Shaping a nanobody against a Streptomyces phosphopantetheine-binding protein

The surface this nanobody covered had two parts: a helical face with exposed phenylalanine, leucine and methionine side chains, and a more polar stretch where a short helix ran into a loop. It belonged to a phosphopantetheine-binding protein from Streptomyces, of which the sequence here may be a single domain.

Target sequence: MRNGGSLSRAQFERVFHRLLTAALAAQDVPEDGTTLADAGLDSFRTLALMMDMEEEFNFLWPATTMANATRSLSVTRLREEVWDLLERGES

Starting nanobody: QVQLVESGGGLAKPGGSLRLSCVATGTIYNILLMGWYRQAPGKDRELVAEIFFDGSTVYADSVKGRFTISRDDAKNAVYLQMSDLKSEDTAVYYCNIISLYYPGGPRRLADYWGQGTRVTVSS

Predicted starting complex, target first:
Amino acid sequence: MRNGGSLSRAQFERVFHRLLTAALAAQDVPEDGTTLADAGLDSFRTLALMMDMEEEFNFLWPATTMANATRSLSVTRLREEVWDLLERGES
Amino acid sequence: QVQLVESGGGLAKPGGSLRLSCVATGTIYNILLMGWYRQAPGKDRELVAEIFFDGSTVYADSVKGRFTISRDDAKNAVYLQMSDLKSEDTAVYYCNIISLYYPGGPRRLADYWGQGTRVTVSS
């Protein structure tokens, strides 16, 4: 678990984008608004990325969120949902 | 060990119907989603349909309105009803199940695939 309340937005974004580009096997971060499917992730790789984020940021996705995530999850939505969970969990 | 066994493929005429079945040989707990993919010769594998834990579904645009995915938890099975078949539907169809495995330690993601069943649509 990362220390609560002290993770900066900039630190979060750097780690998030590192995980994302590793999952995509890409050199650059996809544009905001790009869906994970359009960036080339199938449902398994999308779920695996979400599990990597749980491990890196020390939280657990709700099971229903994981079950529904592959249907049009955008890079932007994923990033903000993780950030929101970290802010709420750190409080 | 779990195996996925597909059946129901074969030869169909344009406008015809086929029903694909996929049955797991054991119990899979905490299924997140089940799906069907297809691969035509010389093409990449593509999503056809998925059904999620909450019963919601997703379809590729090319099959929407013609194909229906469903599941039967009592039989540990997932189905693809294919109607109004077109030559473009010719492919090997693969069943996929993704589950969240929880062995008493850290949870894990399990990815199961069948060996495929061939569908040929021709005049």

All structures and binding changes were computed from modelled interfaces, and none was measured. Residues are numbered sequentially along each chain, without an antibody numbering scheme. Each design was made from, and compared with, the best one so far, called the template. Substitutions were always in the nanobody, mostly in its binding loops, CDR1, CDR2 and CDR3.

The first design combined Phe52Arg, Asp54Ser, Ile98Val and Asp111Leu. In CDR2, Phe52 lay against target Ala67, Asn68 and Arg71, and Asp54 hydrogen-bonded to Asn68. In CDR3, Ile98 touched target Ser43, Phe44 and Leu47, and Asp111 met Phe44. The design ranked about level with the start, which remained the template. Arg52 bonded to target Ser43 and the Ala69 backbone, but Ser54 lost its predecessor's bond, and Val98, like Leu111, packed only against Phe44. Gains and losses may have cancelled.

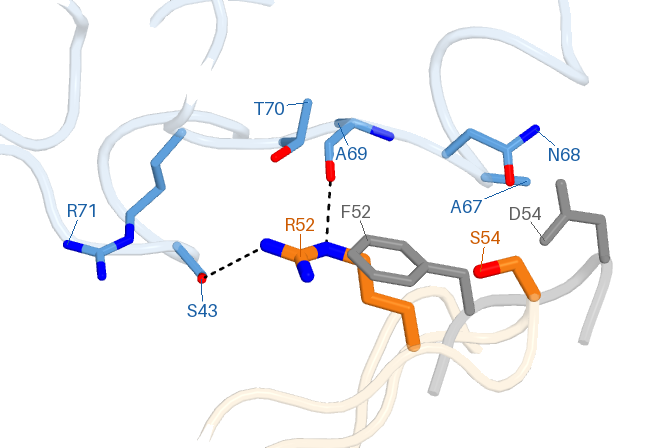
Phe52Arg and Asp54Ser near target Ser43 and Ala67 to Arg71, with old side chains in gray, new ones in orange and target residues in blue. Each close-up shows one of several predicted models, with close polar atoms joined by dashes; the discussion ignores those that don't recur across predictions.

Phe52His alone put a smaller, more polar ring where phenylalanine had met target Ala67, Asn68 and Arg71. This was predicted to stabilize the complex, and it became the template. His52 rested against target Thr70, while nanobody Asp54 gained packing on Asn68. The smaller ring probably let CDR2 settle closer to this polar stretch.

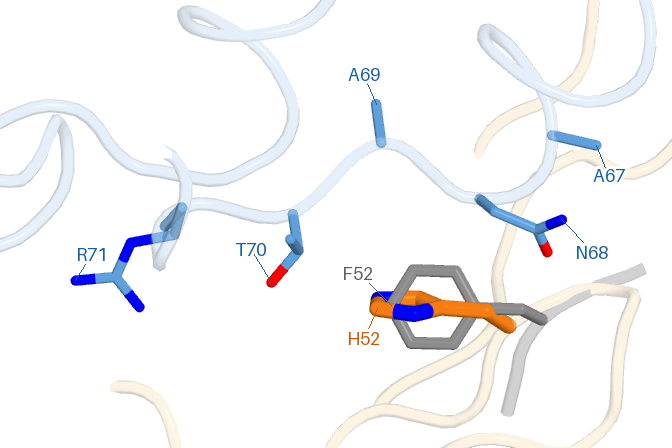
Phe52His beside target residues Ala67 to Arg71.

Next came His52Lys, Phe53Leu, Arg108Asn and Leu109Phe. His52 touched target Thr70, Phe53 touched Ala67, Arg108 grazed Met51, and Leu109 sat among Phe44, Leu47, Ala48 and Met51 on the target helix. The design ranked far lower, and no reliable bound arrangement emerged. A phenylalanine may have crowded the helix, but any of the substitutions could have contributed.

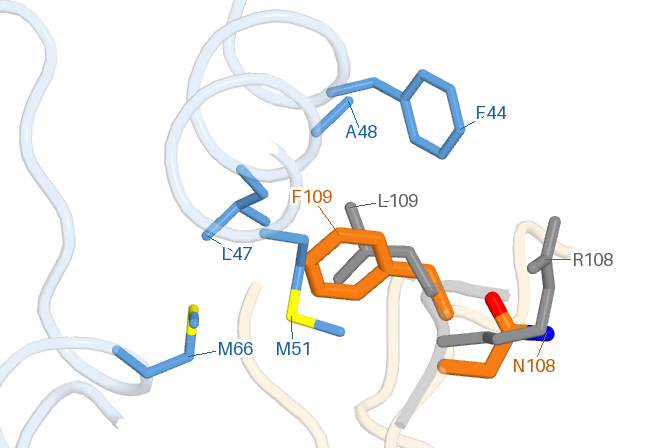
Leu109Phe and Arg108Asn with target Phe44, Leu47, Ala48, Met51 and Met66.

His52Leu, Asp54Gln and Leu109Ile changed the residues facing target Thr70, Asn68 and the hydrophobic helix, respectively. The result was a much poorer predicted binder. Its position on the target was too uncertain for contacts to explain the drop.

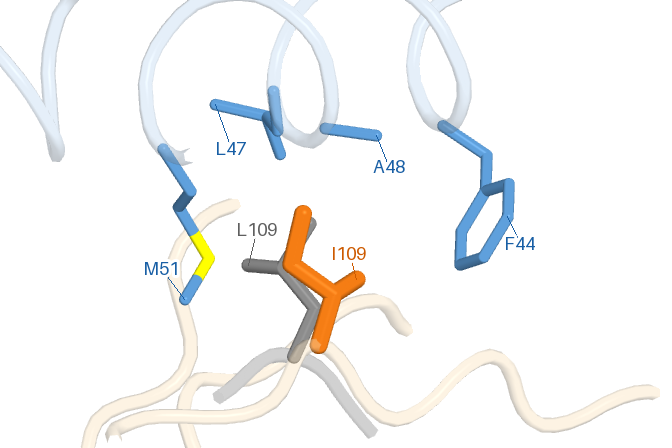
Leu109Ile with target Phe44, Leu47, Ala48 and Met51.

Asp111Pro replaced the CDR3 aspartate lying against target Phe44. It ranked lower. Proline kept that contact, but nanobody Ile98 lost its packing on target Ser43. Proline restricts the backbone and lacks an amide hydrogen, so it may have distorted the base of the loop.

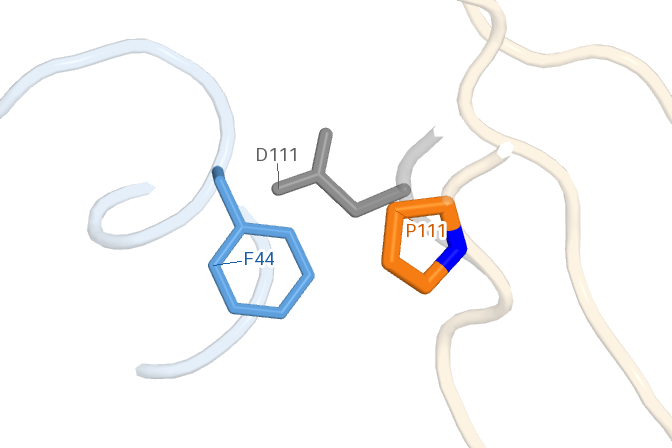
Asp111Pro beside target Phe44.

Another design joined Leu33Ile, Phe53Met, Pro106Lys and Asp111Gln. Leu33 in CDR1 brushed target Ser43 and Leu47, Phe53 met Ala67, Asp111 met Phe44, and Pro106 had no consistent partner. It was a better predicted binder, and all four substitutions were carried forward. Contacts changed little: Ile33 also brushed target Ala69, Met53 and Gln111 kept the old partners, and Lys106 found no steady one. Nothing there clearly explained the gain or singled out a substitution.

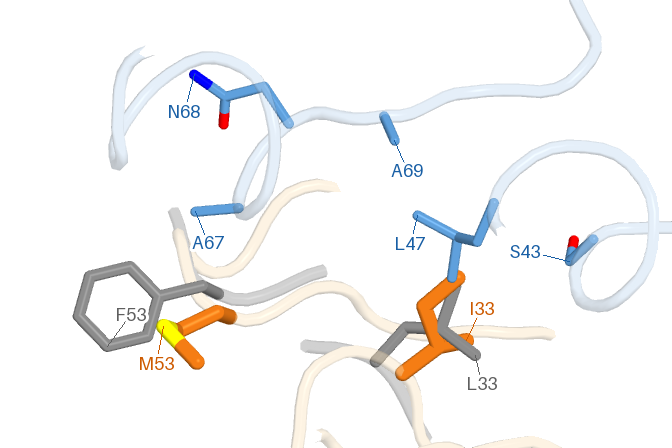
Leu33Ile and Phe53Met near target Ser43, Leu47 and Ala67 to Ala69.

Leu32Arg, Leu100Ile, Arg107Ser and Leu109Met all faced the target helix. There Leu32 covered target Leu47, Leu100 covered Met51, Arg107 formed a salt bridge with Glu54, and Leu109 spanned the hydrophobic patch. The combination was predicted to destabilize the complex severely, leaving no dependable binding geometry. Placing a charge against a leucine while removing a salt bridge was a plausible cause, though neither change was tested alone.

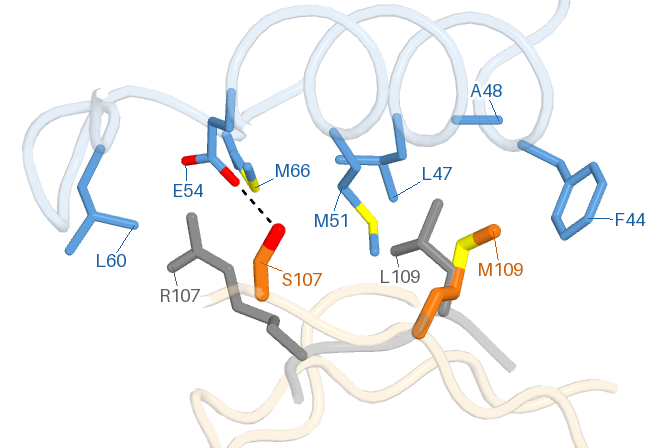
Leu109Met and Arg107Ser with target Phe44, Leu47, Met51, Glu54 and their neighbors.

Asp54Asn, Ile98Trp and Arg107Lys were tried together. Asp54 bonded to target Asn68, Ile98 fitted against Ser43, Phe44 and Leu47, and Arg107 paired with target Glu54. This design ranked far below the template and could not be placed with confidence. The bulky tryptophan was the likeliest suspect, although the milder substitutions also altered polar contacts.

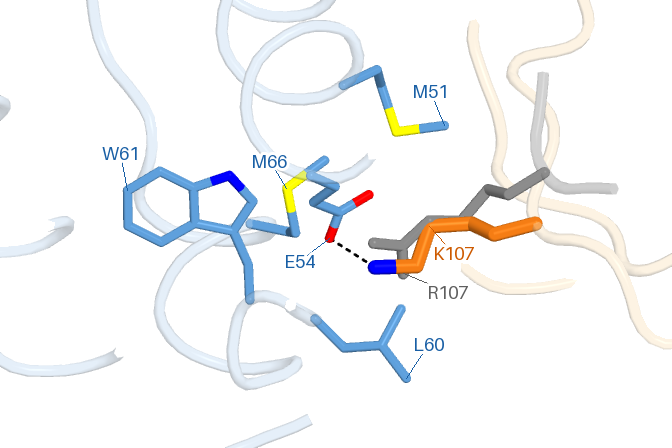
Arg107Lys near target Met51, Glu54, Leu60, Trp61 and Met66.

Within CDR2, His52Asn, Asp54Ala and Ser56Ile formed the next design. In this template His52 hydrogen-bonded to the backbone of target Ala69, Asp54 bonded to and lay against Asn68, and Ser56 made no lasting contact. The design ranked far higher and became the template.

Asn52 now bonded to the backbone of target Ala67, Asn68 and Ala69. Ala54 made a backbone-to-backbone hydrogen bond with target Ala67 and packed against Asn68, which Ile56 only skimmed. Farther away, nanobody Leu32 reached target Met66, and target Arg71 gained a hydrogen bond from framework Tyr37 and a salt bridge with nanobody Glu50. The compact residues at 52 and 54 probably let the backbones approach each other, though the credit belonged to the set.

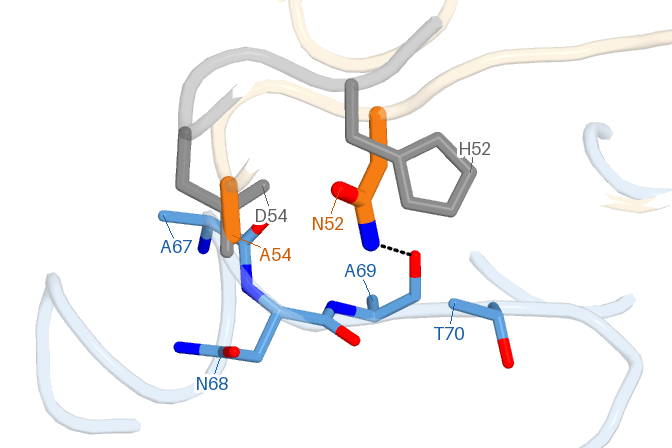
His52Asn and Asp54Ala alongside target Ala67, Asn68, Ala69 and Thr70.

Glu50Asp shortened the side chain that linked target Ser43 and Arg71. It was predicted to destabilize the complex. Asp50 still bonded to Ser43, but Arg71 lost the salt bridge and its contacts with the nanobody's Tyr37 and Leu47. With the charge unchanged, reach seemed to be what mattered.

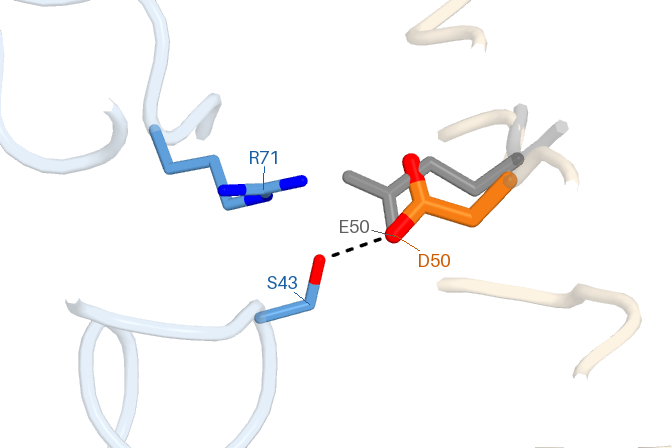
Glu50Asp with target Ser43 and Arg71.

Leu109Ile was then made alone, at the position covering target Phe44, Leu47, Ala48 and Met51. Predicted binding was essentially unchanged, and the template kept leucine. Isoleucine held the same partners, although nanobody Leu100 slipped off target Met51. This suggested that the earlier drop involving Leu109Ile owed more to its companions, with the caveat that the template had since changed.

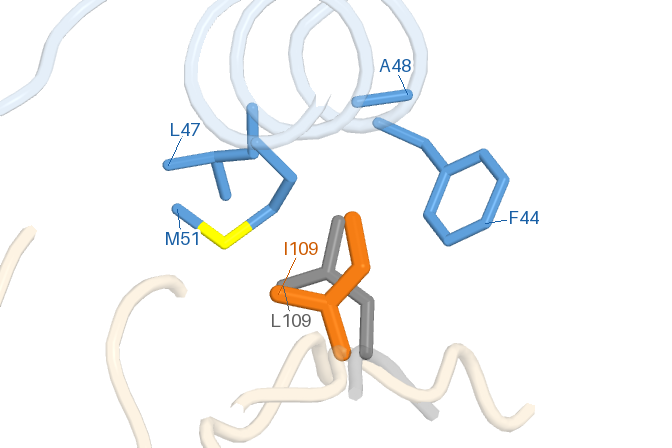
Leu109Ile against target Phe44, Leu47, Ala48 and Met51.

Val58Leu enlarged a CDR2 residue resting on target Arg71. It ranked about the same and was not adopted. Leu58 maintained the contact while the nanobody's Leu47 lost its own with Arg71, so the extra carbon apparently brought no net benefit.

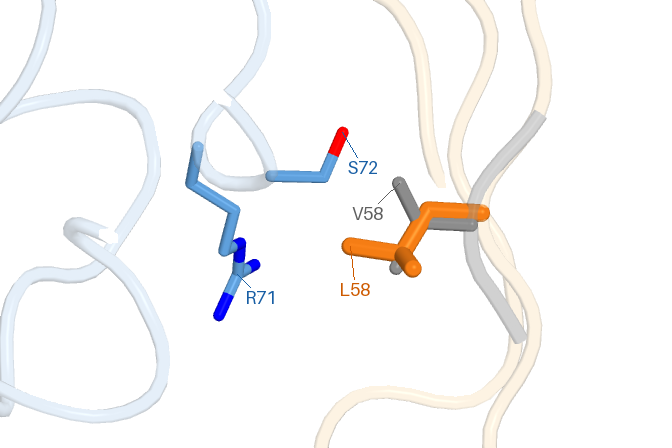
Val58Leu next to target Arg71 and Ser72.

Gln111Phe put an aromatic ring where glutamine had lain against target Phe44. The design was a far poorer predicted binder. Phe111 still touched Phe44, and the only contact lost was between framework Leu47 and target Arg71. That same loss had been tolerated with Val58Leu, so the contacts left this result unexplained.

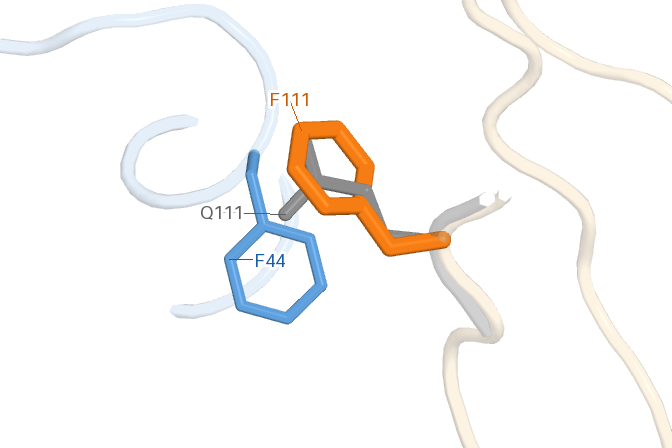
Gln111Phe beside target Phe44.

Ile33Leu restored the starting residue at a CDR1 position that now packed against target Leu47. The reversion ranked lower. Leu33 merely grazed target Ser43, and although nanobody Ile56 gained packing on Asn68, Tyr37 and Glu50 both let go of target Arg71. Isoleucine branches closer to the backbone, a shape that may have fitted the helix better and supported those neighboring bonds.

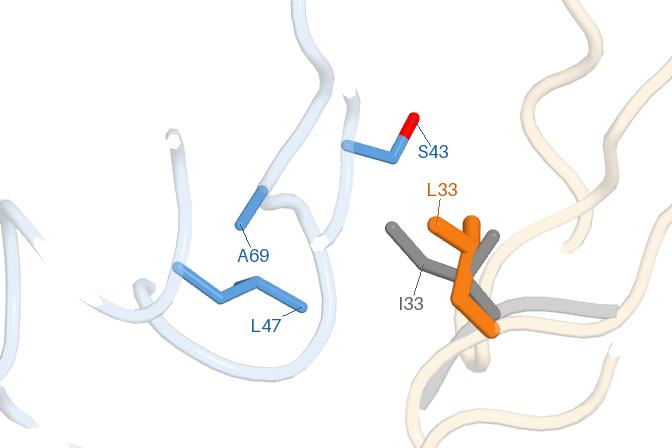
Ile33Leu with target Ser43, Leu47 and Ala69.

At the same position, Ile33Lys exchanged the hydrophobic partner of target Leu47 for a long, charged side chain. It was predicted to destabilize the complex greatly. Lys33 bonded to the target's Ala69 backbone, and nanobody Lys106 gained a salt bridge with target Glu55. However, position 33 no longer covered target Leu47, Leu32 left target Met66, and the framework contacts with Arg71 disappeared. The new polar bonds apparently could not pay for the disrupted fit.

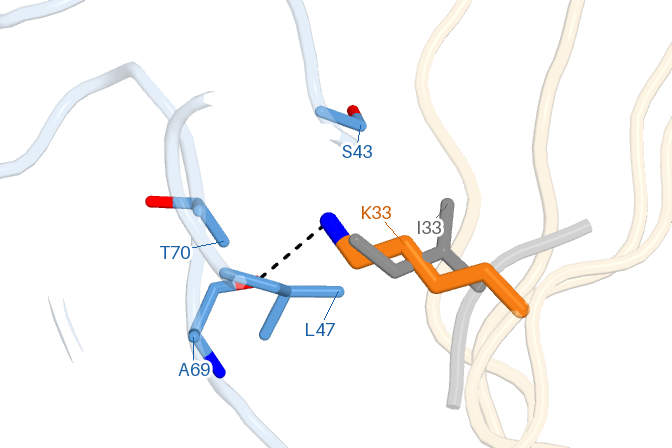
Ile33Lys near target Ser43, Leu47, Ala69 and Thr70.

Ile56Val trimmed a residue that only skimmed target Asn68. The ranking hardly moved, and isoleucine stayed. Valine made the same glancing contact, consistent with a peripheral position where one carbon mattered little.

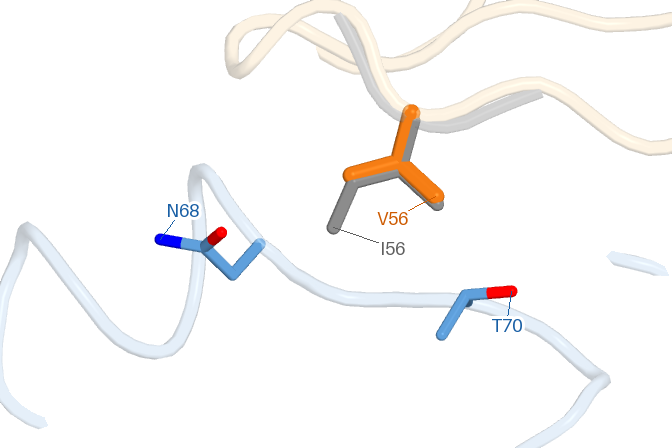
Ile56Val near target Asn68 and Thr70.

Asn52Asp swapped an amide for a carboxylate at the residue bonded to the backbone of target Ala67, Asn68 and Ala69. This ranked far lower. Asp52 made only faint contact with that stretch, nanobody Ala54 lost its backbone bond, and the framework released target Arg71. Asparagine's side chain can donate hydrogen bonds to backbone carbonyls, whereas a charged aspartate cannot and is repelled by them, which probably explained the difference.

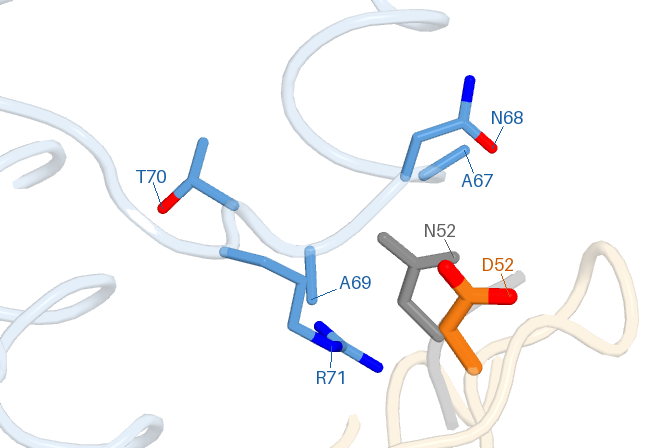
Asn52Asp alongside target residues Ala67 to Arg71.

Leu109Tyr changed the leucine seated among target Phe44, Leu47, Ala48 and Met51. A much poorer predicted binder resulted. Tyrosine lost target Leu47 while keeping the other partners, and nanobody Arg107 added packing on Glu54. Since isoleucine had been tolerated here, the patch seemed to suit a branched aliphatic group better than a large ring with a polar tip.

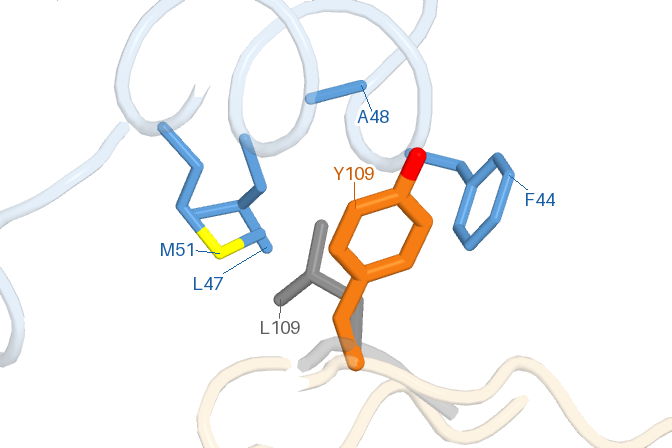
Leu109Tyr against target Phe44, Leu47, Ala48 and Met51.

Glu50Ile, Ile98Val and Arg108Leu came as a set. Glu50 bonded to target Ser43 and Arg71, Ile98 touched Ser43, Phe44 and Leu47, and Arg108 grazed Met51. The design ranked far below the template. Ile50 made neither bond, Val98 retained only target Phe44, and Leu108 remained marginal. Target Met66 also lost nanobody Leu32, and Arg71 lost its framework partners. Removing the glutamate probably contributed, given the Glu50Asp result, but thinner packing at 98 may have too.

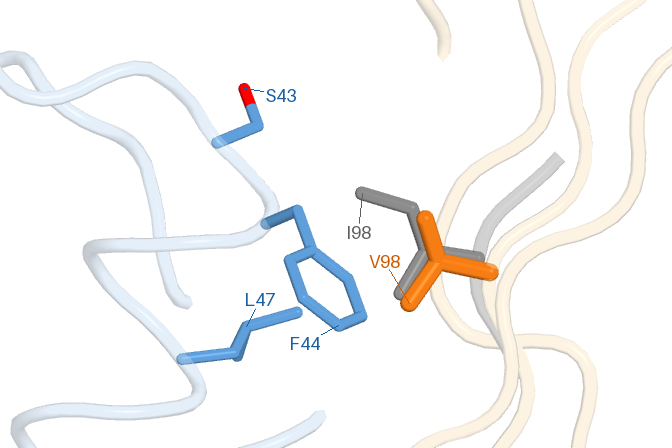
Ile98Val with target Ser43, Phe44 and Leu47.

The best design overall was the one that introduced Asn52, Ala54 and Ile56. Relative to the start, it carried Leu33Ile, Phe52Asn (by way of histidine), Phe53Met, Asp54Ala, Ser56Ile, Pro106Lys and Asp111Gln. It was a far better predicted binder than the starting nanobody, with a confidently modelled interface.

Final nanobody: QVQLVESGGGLAKPGGSLRLSCVATGTIYNILIMGWYRQAPGKDRELVAEINMAGITVYADSVKGRFTISRDDAKNAVYLQMSDLKSEDTAVYYCNIISLYYPGGKRRLAQYWGQGTRVTVSS

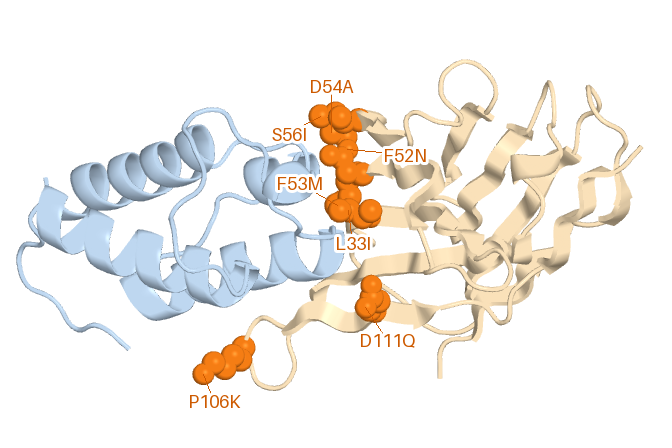
The whole final complex, with the target in pale blue, the nanobody in pale orange and side chains that differ from the start as orange spheres.

Along the target's Ala67 to Ala69 backbone, the predictions favored a compact hydrogen-bond donor, asparagine, at nanobody position 52, accompanied by a small alanine at 54. They favored a glutamate at 50, long enough to reach both target Ser43 and Arg71, with the nanobody's Tyr37, Leu47 and Val58 gathered around that arginine. Over the target's hydrophobic helix they favored aliphatic side chains: isoleucine at 33 and leucine or isoleucine at 109. Nanobody Leu32, Ile98 and Leu100 completed that cover, and Arg107 paired with target Glu54, though none of these was varied alone.

Positions 56 and 58 accepted small aliphatic swaps. The predictions argued against aspartate at 50 or 52, leucine or especially lysine at 33, tyrosine at 109, and proline or phenylalanine at 111, where the best design had glutamine. On this surface they favored modestly sized side chains with the reach and bonding pattern to match, and even a conservative substitution could upset that fit.